# Helix by helix against a *Streptomyces ipomoeae* peroxiredoxin

The target is the thioredoxin-dependent peroxiredoxin of *Streptomyces ipomoeae*, and the binder is a 66-residue minibinder.

Target sequence: MSERLQPGDVAPAFTLPDADGNEVSLSDHKGRKVIVYFYPAALTPGCTKQACDFTDNLDLLAGAGYDVIGISPDTPEKLAKFREKESLKVTLLGDPDKQVLDAYGAFGEKKNYGKTYMGVIRSTIVVDEEGKVERALYNVRATGHVAKIIKDLGI

Starting binder sequence: DEEEEEQVLDLTENMMNPDNFDYIFDIQFGGAPRRRRRRFRRRLRRMRRREDSRRFRRYLRYILRQ

Computed backbone of the complex, before any changes:
Amino acid sequence: MSERLQPGDVAPAFTLPDADGNEVSLSDHKGRKVIVYFYPAALTPGCTKQACDFTDNLDLLAGAGYDVIGISPDTPEKLAKFREKESLKVTLLGDPDKQVLDAYGAFGEKKNYGKTYMGVIRSTIVVDEEGKVERALYNVRATGHVAKIIKDLGI
Amino acid sequence: DEEEEEQVLDLTENMMNPDNFDYIFDIQFGGAPRRRRRRFRRRLRRMRRREDSRRFRRYLRYILRQ
């Protein structure tokens, strides 16, 4: 299991398919800041709230110099259904073998009711213009998170 | 109890991954026979499909909050 990222770390590289099957790389965003967020499953209530909140604020974030990428273990087909159903504009990438999730520390052991399972850790990593981690937030809430990150970034 | 609601939400969304169905089985039934586990997993996959997705999430909330 990869350890959690810290500010100053080089953000792990990725190339992953989007909802249309096109490859998207972290390096495509060099020169701009990127909010990379991780969530458990498309078409579920909490993940929908996050994606809709990011979509609603995408123009504000872009104007402040931030691109937004959401990553989950869903297939491109499921992400396409998610995007269509919720009219999402945020970029959604699929990581079905969980390699990028693991590299970012966003997949690991979770414990509830005295028993453990391996799950997606809802996380937000802010990557600076040079590809370095600026902020690393783990175990974030689904509800209210986008408003909180916007406030914390001073936007 | 907003914190608990967020944890339940996060848990139920992670249970959309079938690899975690054994976790659900173990909470519900404990050390029941392997045959029962396979039948249970098949039932969960049916509930998880598009038409049953709302019912699947409701079922998860019920068993995980007990």

Every structure and outcome below is computed, not measured; no experiment has yet checked any of them.

## Helix 1 beside the target's R141, P40 and V120

What happens when E6Y + D19W is made in the starting design? Binder E6, on helix 1, packs on target R141 and hydrogen-bonds to T143 and to the backbone of A142 and T143. Binder D19, on helix 2, only grazes target K98. The pair is predicted to destabilize the complex by a large margin. The model finds no arrangement it trusts, so the new contacts can't be read. Tyrosine lacks the carboxylate that E6 uses here, which may matter, but the two changes aren't separated.

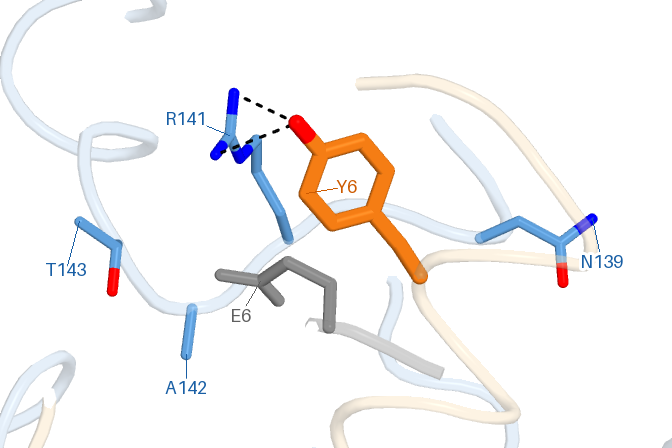
Close-up of E6Y, with the old side chain gray, the new one orange and target residues N139, R141, A142 and T143 blue. The close-ups each come from a single predicted structure, whose polar contacts are dashed; the text follows the consensus of the predictions, so the two can differ.

Does the neighboring position tolerate a charge, as in Q7E? Binder Q7 sits on helix 1 and has no lasting contact with the target in the starting design. Predicted binding is reduced, plainly though not drastically. No reliable placement emerges for E7, and with no contact to lose at Q7, the interface offers no explanation.

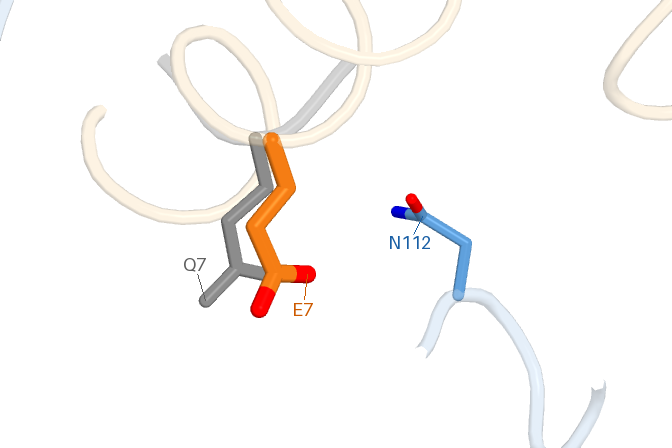
Close-up of Q7E, with target residue N112 drawn.

Further along helix 1, binder E13 is among the busiest residues. It packs on target P40, T44 and G46, hydrogen-bonds to T44 and to the backbone of G46 and C47, and forms a salt bridge with R122. What if it becomes an aromatic, E13F? The calculation disfavors the change, by a clear margin. The new side chain has no dependable position, but phenylalanine can neither pair with R122 nor accept those hydrogen bonds, which probably accounts for the loss.

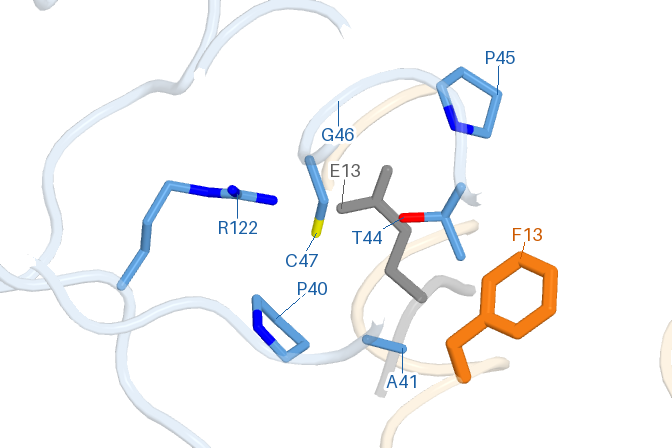
Close-up of E13F, with target residues P40, A41, T44, P45, G46, C47 and R122 drawn.

Can a slightly longer amide do the work of binder N14? That is N14Q. The asparagine, on helix 1, packs on target P40, Y117 and G119 and hydrogen-bonds to the backbone of V120. Although glutamine keeps the same chemical group, predicted binding is reduced. The arrangement is too uncertain to interpret in detail; the likeliest reason is size, since the two side chains differ only by one extra carbon.

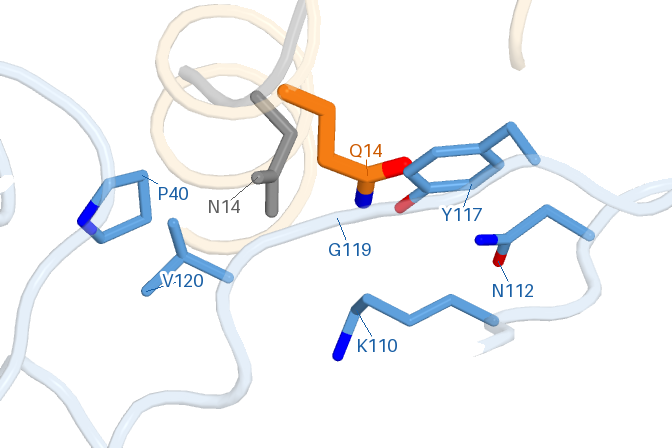
Close-up of N14Q, the variant laid onto the earlier design's pose, with target residues P40, K110, N112, Y117, G119 and V120 drawn.

Would a flexible nonpolar side chain suit position 13 better, in E2G + E13M? Binder E2, near the start of helix 1, just brushes target R141, while E13 still holds the contacts with P40, T44, G46, C47 and R122 described above. Together the changes are predicted to destabilize the complex, again by a plain margin. No firm pose results. Methionine, like phenylalanine, has no charge to offer R122, which may explain part of the loss, though E2G could contribute.

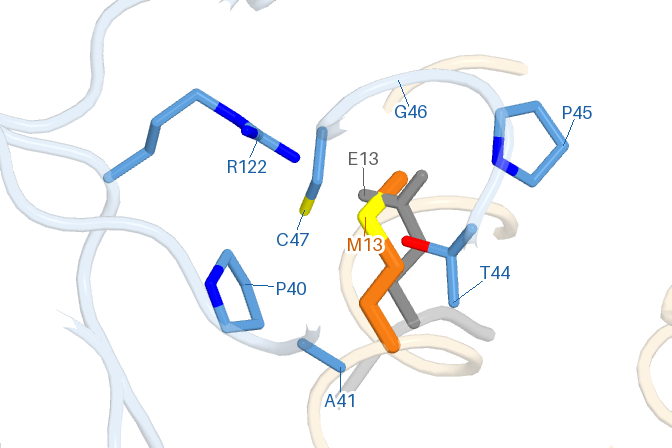
Close-up of E13M, with target residues P40, A41, T44, P45, G46, C47 and R122 drawn.

What about a large aromatic at position 14, with a charge reversal far along the chain: N14Y + R65E? Binder N14 has its packing on P40, Y117 and G119 and its hydrogen bond to the V120 backbone; binder R65, on helix 4, merely skims target Y113. The calculation strongly disfavors this pair. Nothing in the modelled contacts is certain enough to read. Tyrosine is much bulkier than asparagine, so crowding at position 14 is a reasonable suspicion, but R65E hasn't been tested alone.

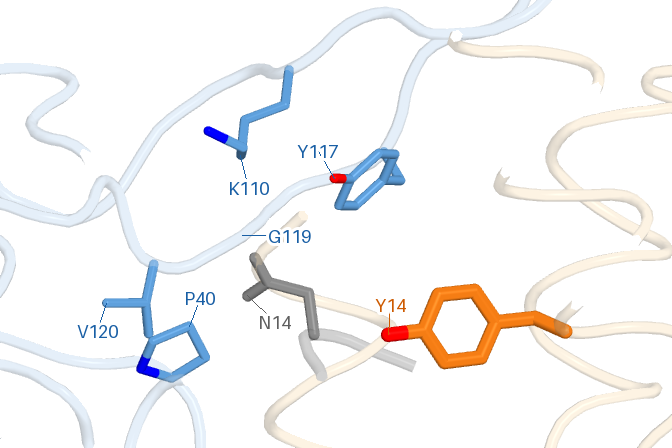
Close-up of N14Y, the variant laid onto the earlier design's pose, with target residues P40, K110, Y117, G119 and V120 drawn.

## Helices 1 and 2 around the target's Y113

How does the starting design respond to V8E + Q28F? Binder V8, on helix 1, lightly touches target Y113, and binder Q28, on helix 2, has no steady partner. The pair is predicted to stabilize the complex by a large margin, and it becomes the incumbent. E8 now hydrogen-bonds to Y113 and packs on it, while F28 packs on target N112, Y113, K115 and Y117. The binder also shifts: Y23 gains contacts with M118, and E6 gives up its hydrogen bonds to T143 but keeps the one to the A142 backbone. A broad aromatic surface beside two target tyrosines is a likely source of the gain, but the two changes share the credit.

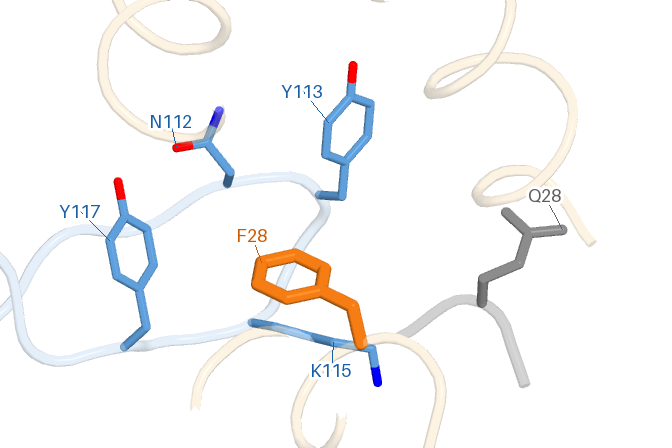
Close-up of Q28F, the old binder laid onto the new pose, with target residues N112, Y113, K115 and Y117 drawn.

With V8E + Q28F carried forward, can position 13 take a positive charge, E13R? In the incumbent, binder E13 packs on target P40, T44, P45 and G46, keeps its hydrogen bonds to T44 and to the backbone of G46 and C47, and pairs with R122. Predicted binding is reduced compared with the incumbent. R13 retains only packing on P40, and it sits close to R122. Two like charges there probably repel. Nearby, D10 also loses its salt bridge with R122, and N14 loses its packing on P40.

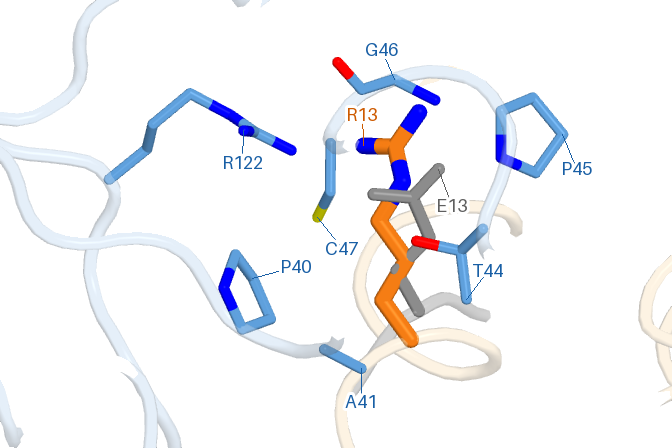
Close-up of E13R, with target residues P40, A41, T44, P45, G46, C47 and R122 drawn.

Is any ring good enough at position 28, or does F28H behave differently? Binder F28 packs on target N112, Y113, K115 and Y117. The calculation disfavors histidine, by a plain margin. H28 has no lasting contact, and the binder shifts again: E6 recovers its hydrogen bonds to T143, but E8 no longer packs on Y113 and D10 no longer packs on K110. Histidine's smaller, more polar ring is probably a weaker match for this surface.

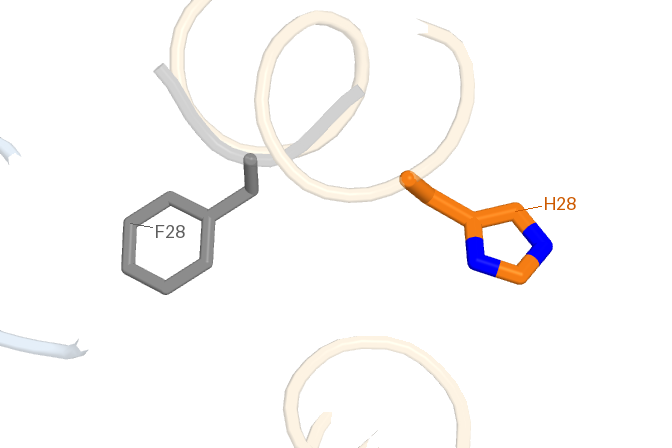
Close-up of F28H, the old binder laid onto the new pose, with no target residue close enough to be drawn.

What if both helices turn polar here, with L11Q + F28Q? Binder L11, on helix 1, packs on target N112, Y113 and Y117, and its backbone hydrogen-bonds to Y117; F28 covers N112, Y113, K115 and Y117. Set against the incumbent, the double change is predicted to destabilize the complex severely. Q11 packs only on N112, and Q28 has no steady contact. E8 also loses its hold on Y113, while E3 gains a salt bridge with R141. Replacing two nonpolar side chains with polar ones likely costs packing, though the share due to each is unknown.

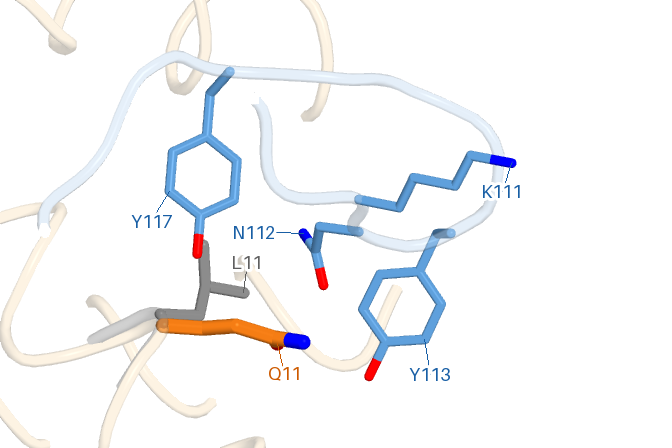
Close-up of L11Q, with target residues K111, N112, Y113 and Y117 drawn.

## Helix 1 from its first turn to the target's Y117

Does the charge at binder position 3 matter, as E3R would test? E3 lies near the start of helix 1 and has no steady contact with the target in the incumbent. Predicted binding is essentially unchanged, and the incumbent stays. R3 makes no steady contact either, which fits the flat result.

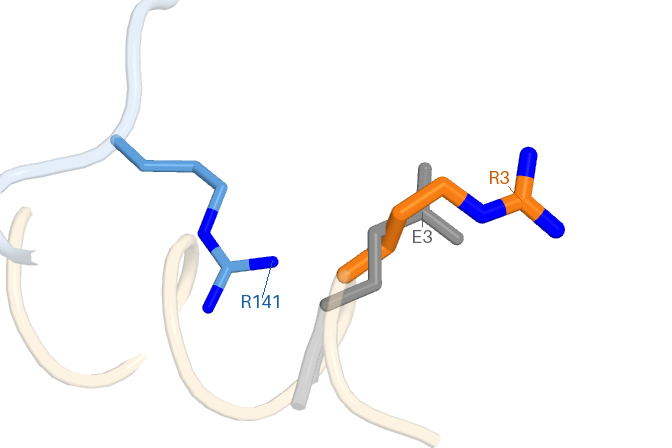
Close-up of E3R, with target residue R141 drawn.

Could an acid replace the leucine in the middle of this helix, L11D? Binder L11 packs on target N112, Y113 and Y117, with a backbone hydrogen bond to Y117. The change is predicted to destabilize the complex by a large margin. The model can't place the variant confidently. A short charged side chain is a poor substitute for leucine's nonpolar packing, which is the probable cause.

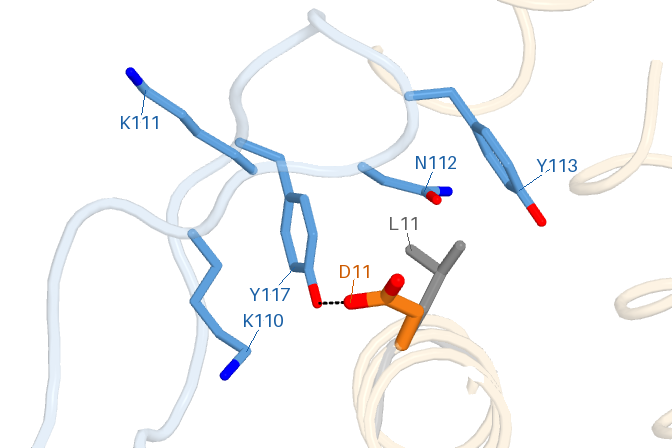
Close-up of L11D, with target residues K110, K111, N112, Y113 and Y117 drawn.

What if position 11 stays nonpolar while position 6 changes, in E6Y + L11I? In the incumbent, binder E6 packs on target R141 and hydrogen-bonds to the backbone of A142, and L11 has the contacts just described. This pair is strongly disfavored by the calculation. I11 still packs on N112, Y113 and Y117. Y6 packs on N139 and R141 and hydrogen-bonds to N139, but its bond to A142 is gone. D10 loses its salt bridge with R122, and the Q7 backbone loses its hydrogen bond to N112. Those losses may contribute, but neither change can be blamed alone.

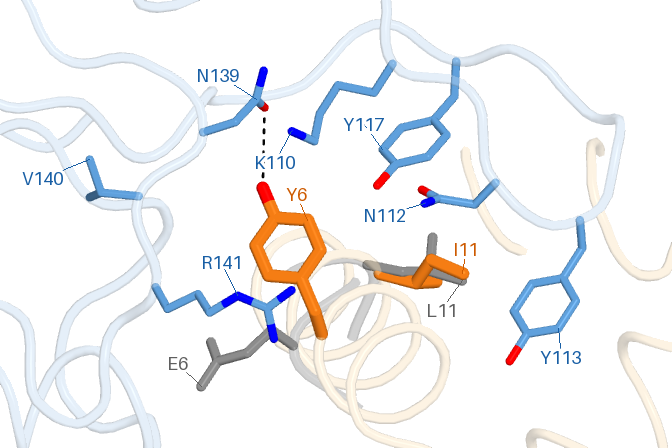
Close-up of L11I and E6Y, with target residues K110, N112, Y113, Y117, N139, V140 and R141 drawn.

Does a longer acid fare differently at position 11, in L11E? The leucine it replaces packs on target N112, Y113 and Y117. Predicted binding is sharply reduced. As with aspartate, no trustworthy pose appears, and a charge in place of a nonpolar side chain is again the likely problem.

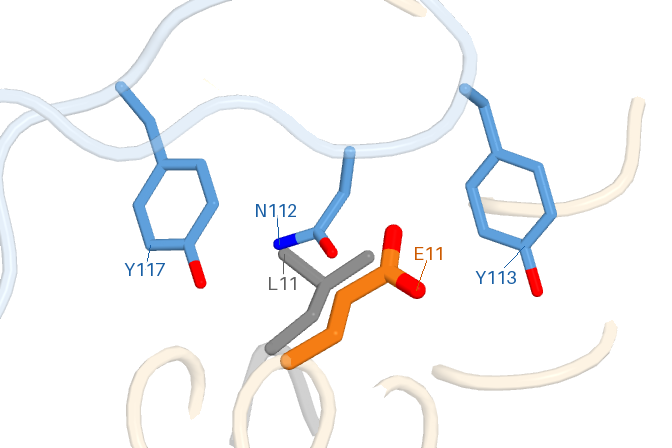
Close-up of L11E, with target residues N112, Y113 and Y117 drawn.

## From the target's Y113 to P45 and R141

Can binder position 8 switch from acid to base while helix 2 gains another aromatic, E8R + I24F? E8 hydrogen-bonds to target Y113 and packs on it; I24, on helix 2, packs on Y117. The calculation finds the pair far less favorable than the incumbent. R8 still packs on Y113 but loses the hydrogen bond, and F24 still packs on Y117. D10 loses its salt bridge with R122 and its packing on K110, and L11 loses its packing on N112. The reversed charge may disturb this region, which holds target K110 and R122, but the two changes remain entangled.

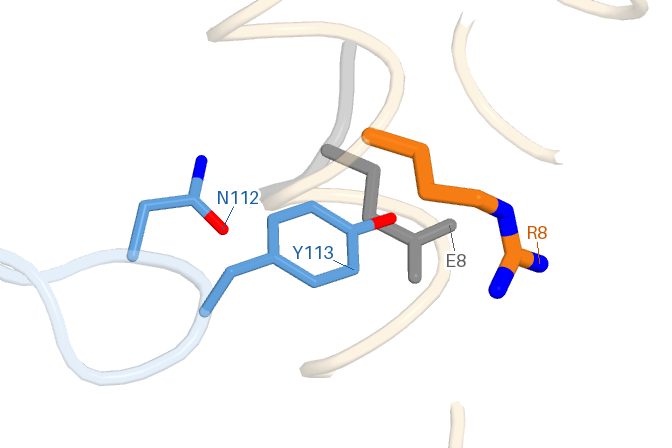
Close-up of E8R, with target residues N112 and Y113 drawn.

Is arginine itself needed at binder position 50, or will R50K do? This helix 3 residue barely reaches target P45. The predicted complex is neither helped nor harmed to any meaningful degree, so the incumbent stays. K50 makes the same faint contact and carries the same positive charge.

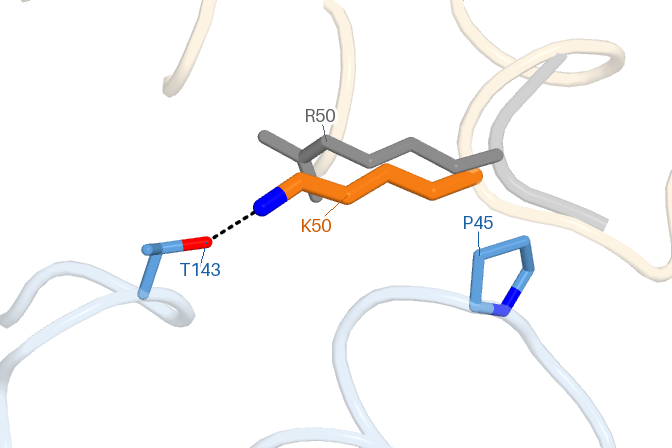
Close-up of R50K, with target residues P45 and T143 drawn.

What does removing the charge at position 6, but not the polarity, do in E6Q? In the incumbent, binder E6 packs on target R141 and hydrogen-bonds to the backbone of A142. The change is predicted to stabilize the complex by a plain margin, and it becomes the incumbent. Q6 keeps both contacts. Elsewhere, E51 gains a salt bridge with target K81 and Q7 packs on N112, while the Q7 backbone loses its bond to N112 and E13 its bond to the C47 backbone. These mixed shifts don't clearly explain the gain.

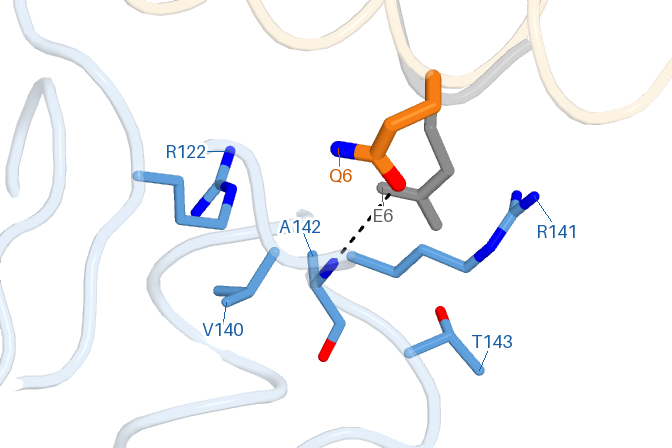
Close-up of E6Q, with target residues R122, V140, R141, A142 and T143 drawn.

The best design overall is therefore the starting binder with V8E + Q28F + E6Q, and its complex is predicted to be far more favorable than the original.

Final binder sequence: DEEEEQQELDLTENMMNPDNFDYIFDIFFGGAPRRRRRRFRRRLRRMRRREDSRRFRRYLRYILRQ

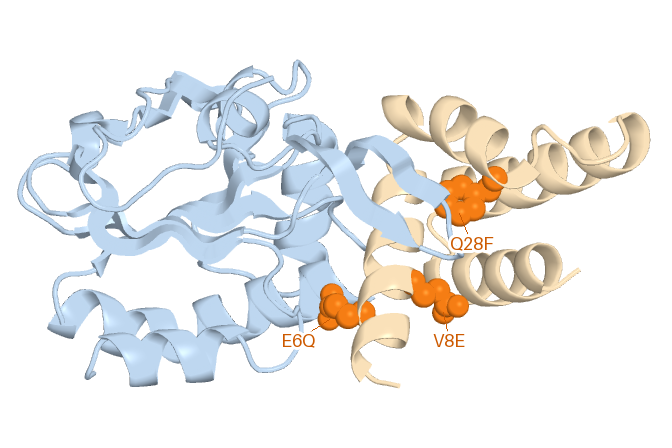
The whole final complex, target pale blue and binder pale orange, with the side chains that differ from the start shown as orange spheres.

## What this target wants from a binder

The predictions favor a helix 1 that mixes acids with one well-placed nonpolar residue. Position 13 wants glutamate, which reaches target R122, T44 and the G46 backbone; phenylalanine and arginine each lower predicted binding there, as does methionine alongside E2G. D10 complements it, pairing with target K110 and R122, though it was never varied itself. Position 14 favors asparagine over glutamine, and probably over tyrosine.

Position 11 wants leucine against target N112 and Y117. Either acid there is strongly disfavored, glutamine fails alongside F28Q, and isoleucine is unresolved because it came with E6Y. On helix 2, phenylalanine at position 28 outperforms histidine, and its packing on target K115 and Y117 extends that of I24 and I27.

Position 6 favors a polar side chain that keeps the A142 contact, with glutamine ahead of glutamate; tyrosine appears only in two poor pairs. Glutamate at position 8 belongs to a strongly favored pair, and arginine there to a poor one, so its own value is likely but unproven. Positions 3 and 50 look permissive to the single changes tried. Q7E is a caution: even a residue without a steady contact can matter.

Above all, the predictions advise against putting positive charge near target R122, or polar and charged side chains where L11 and F28 pack.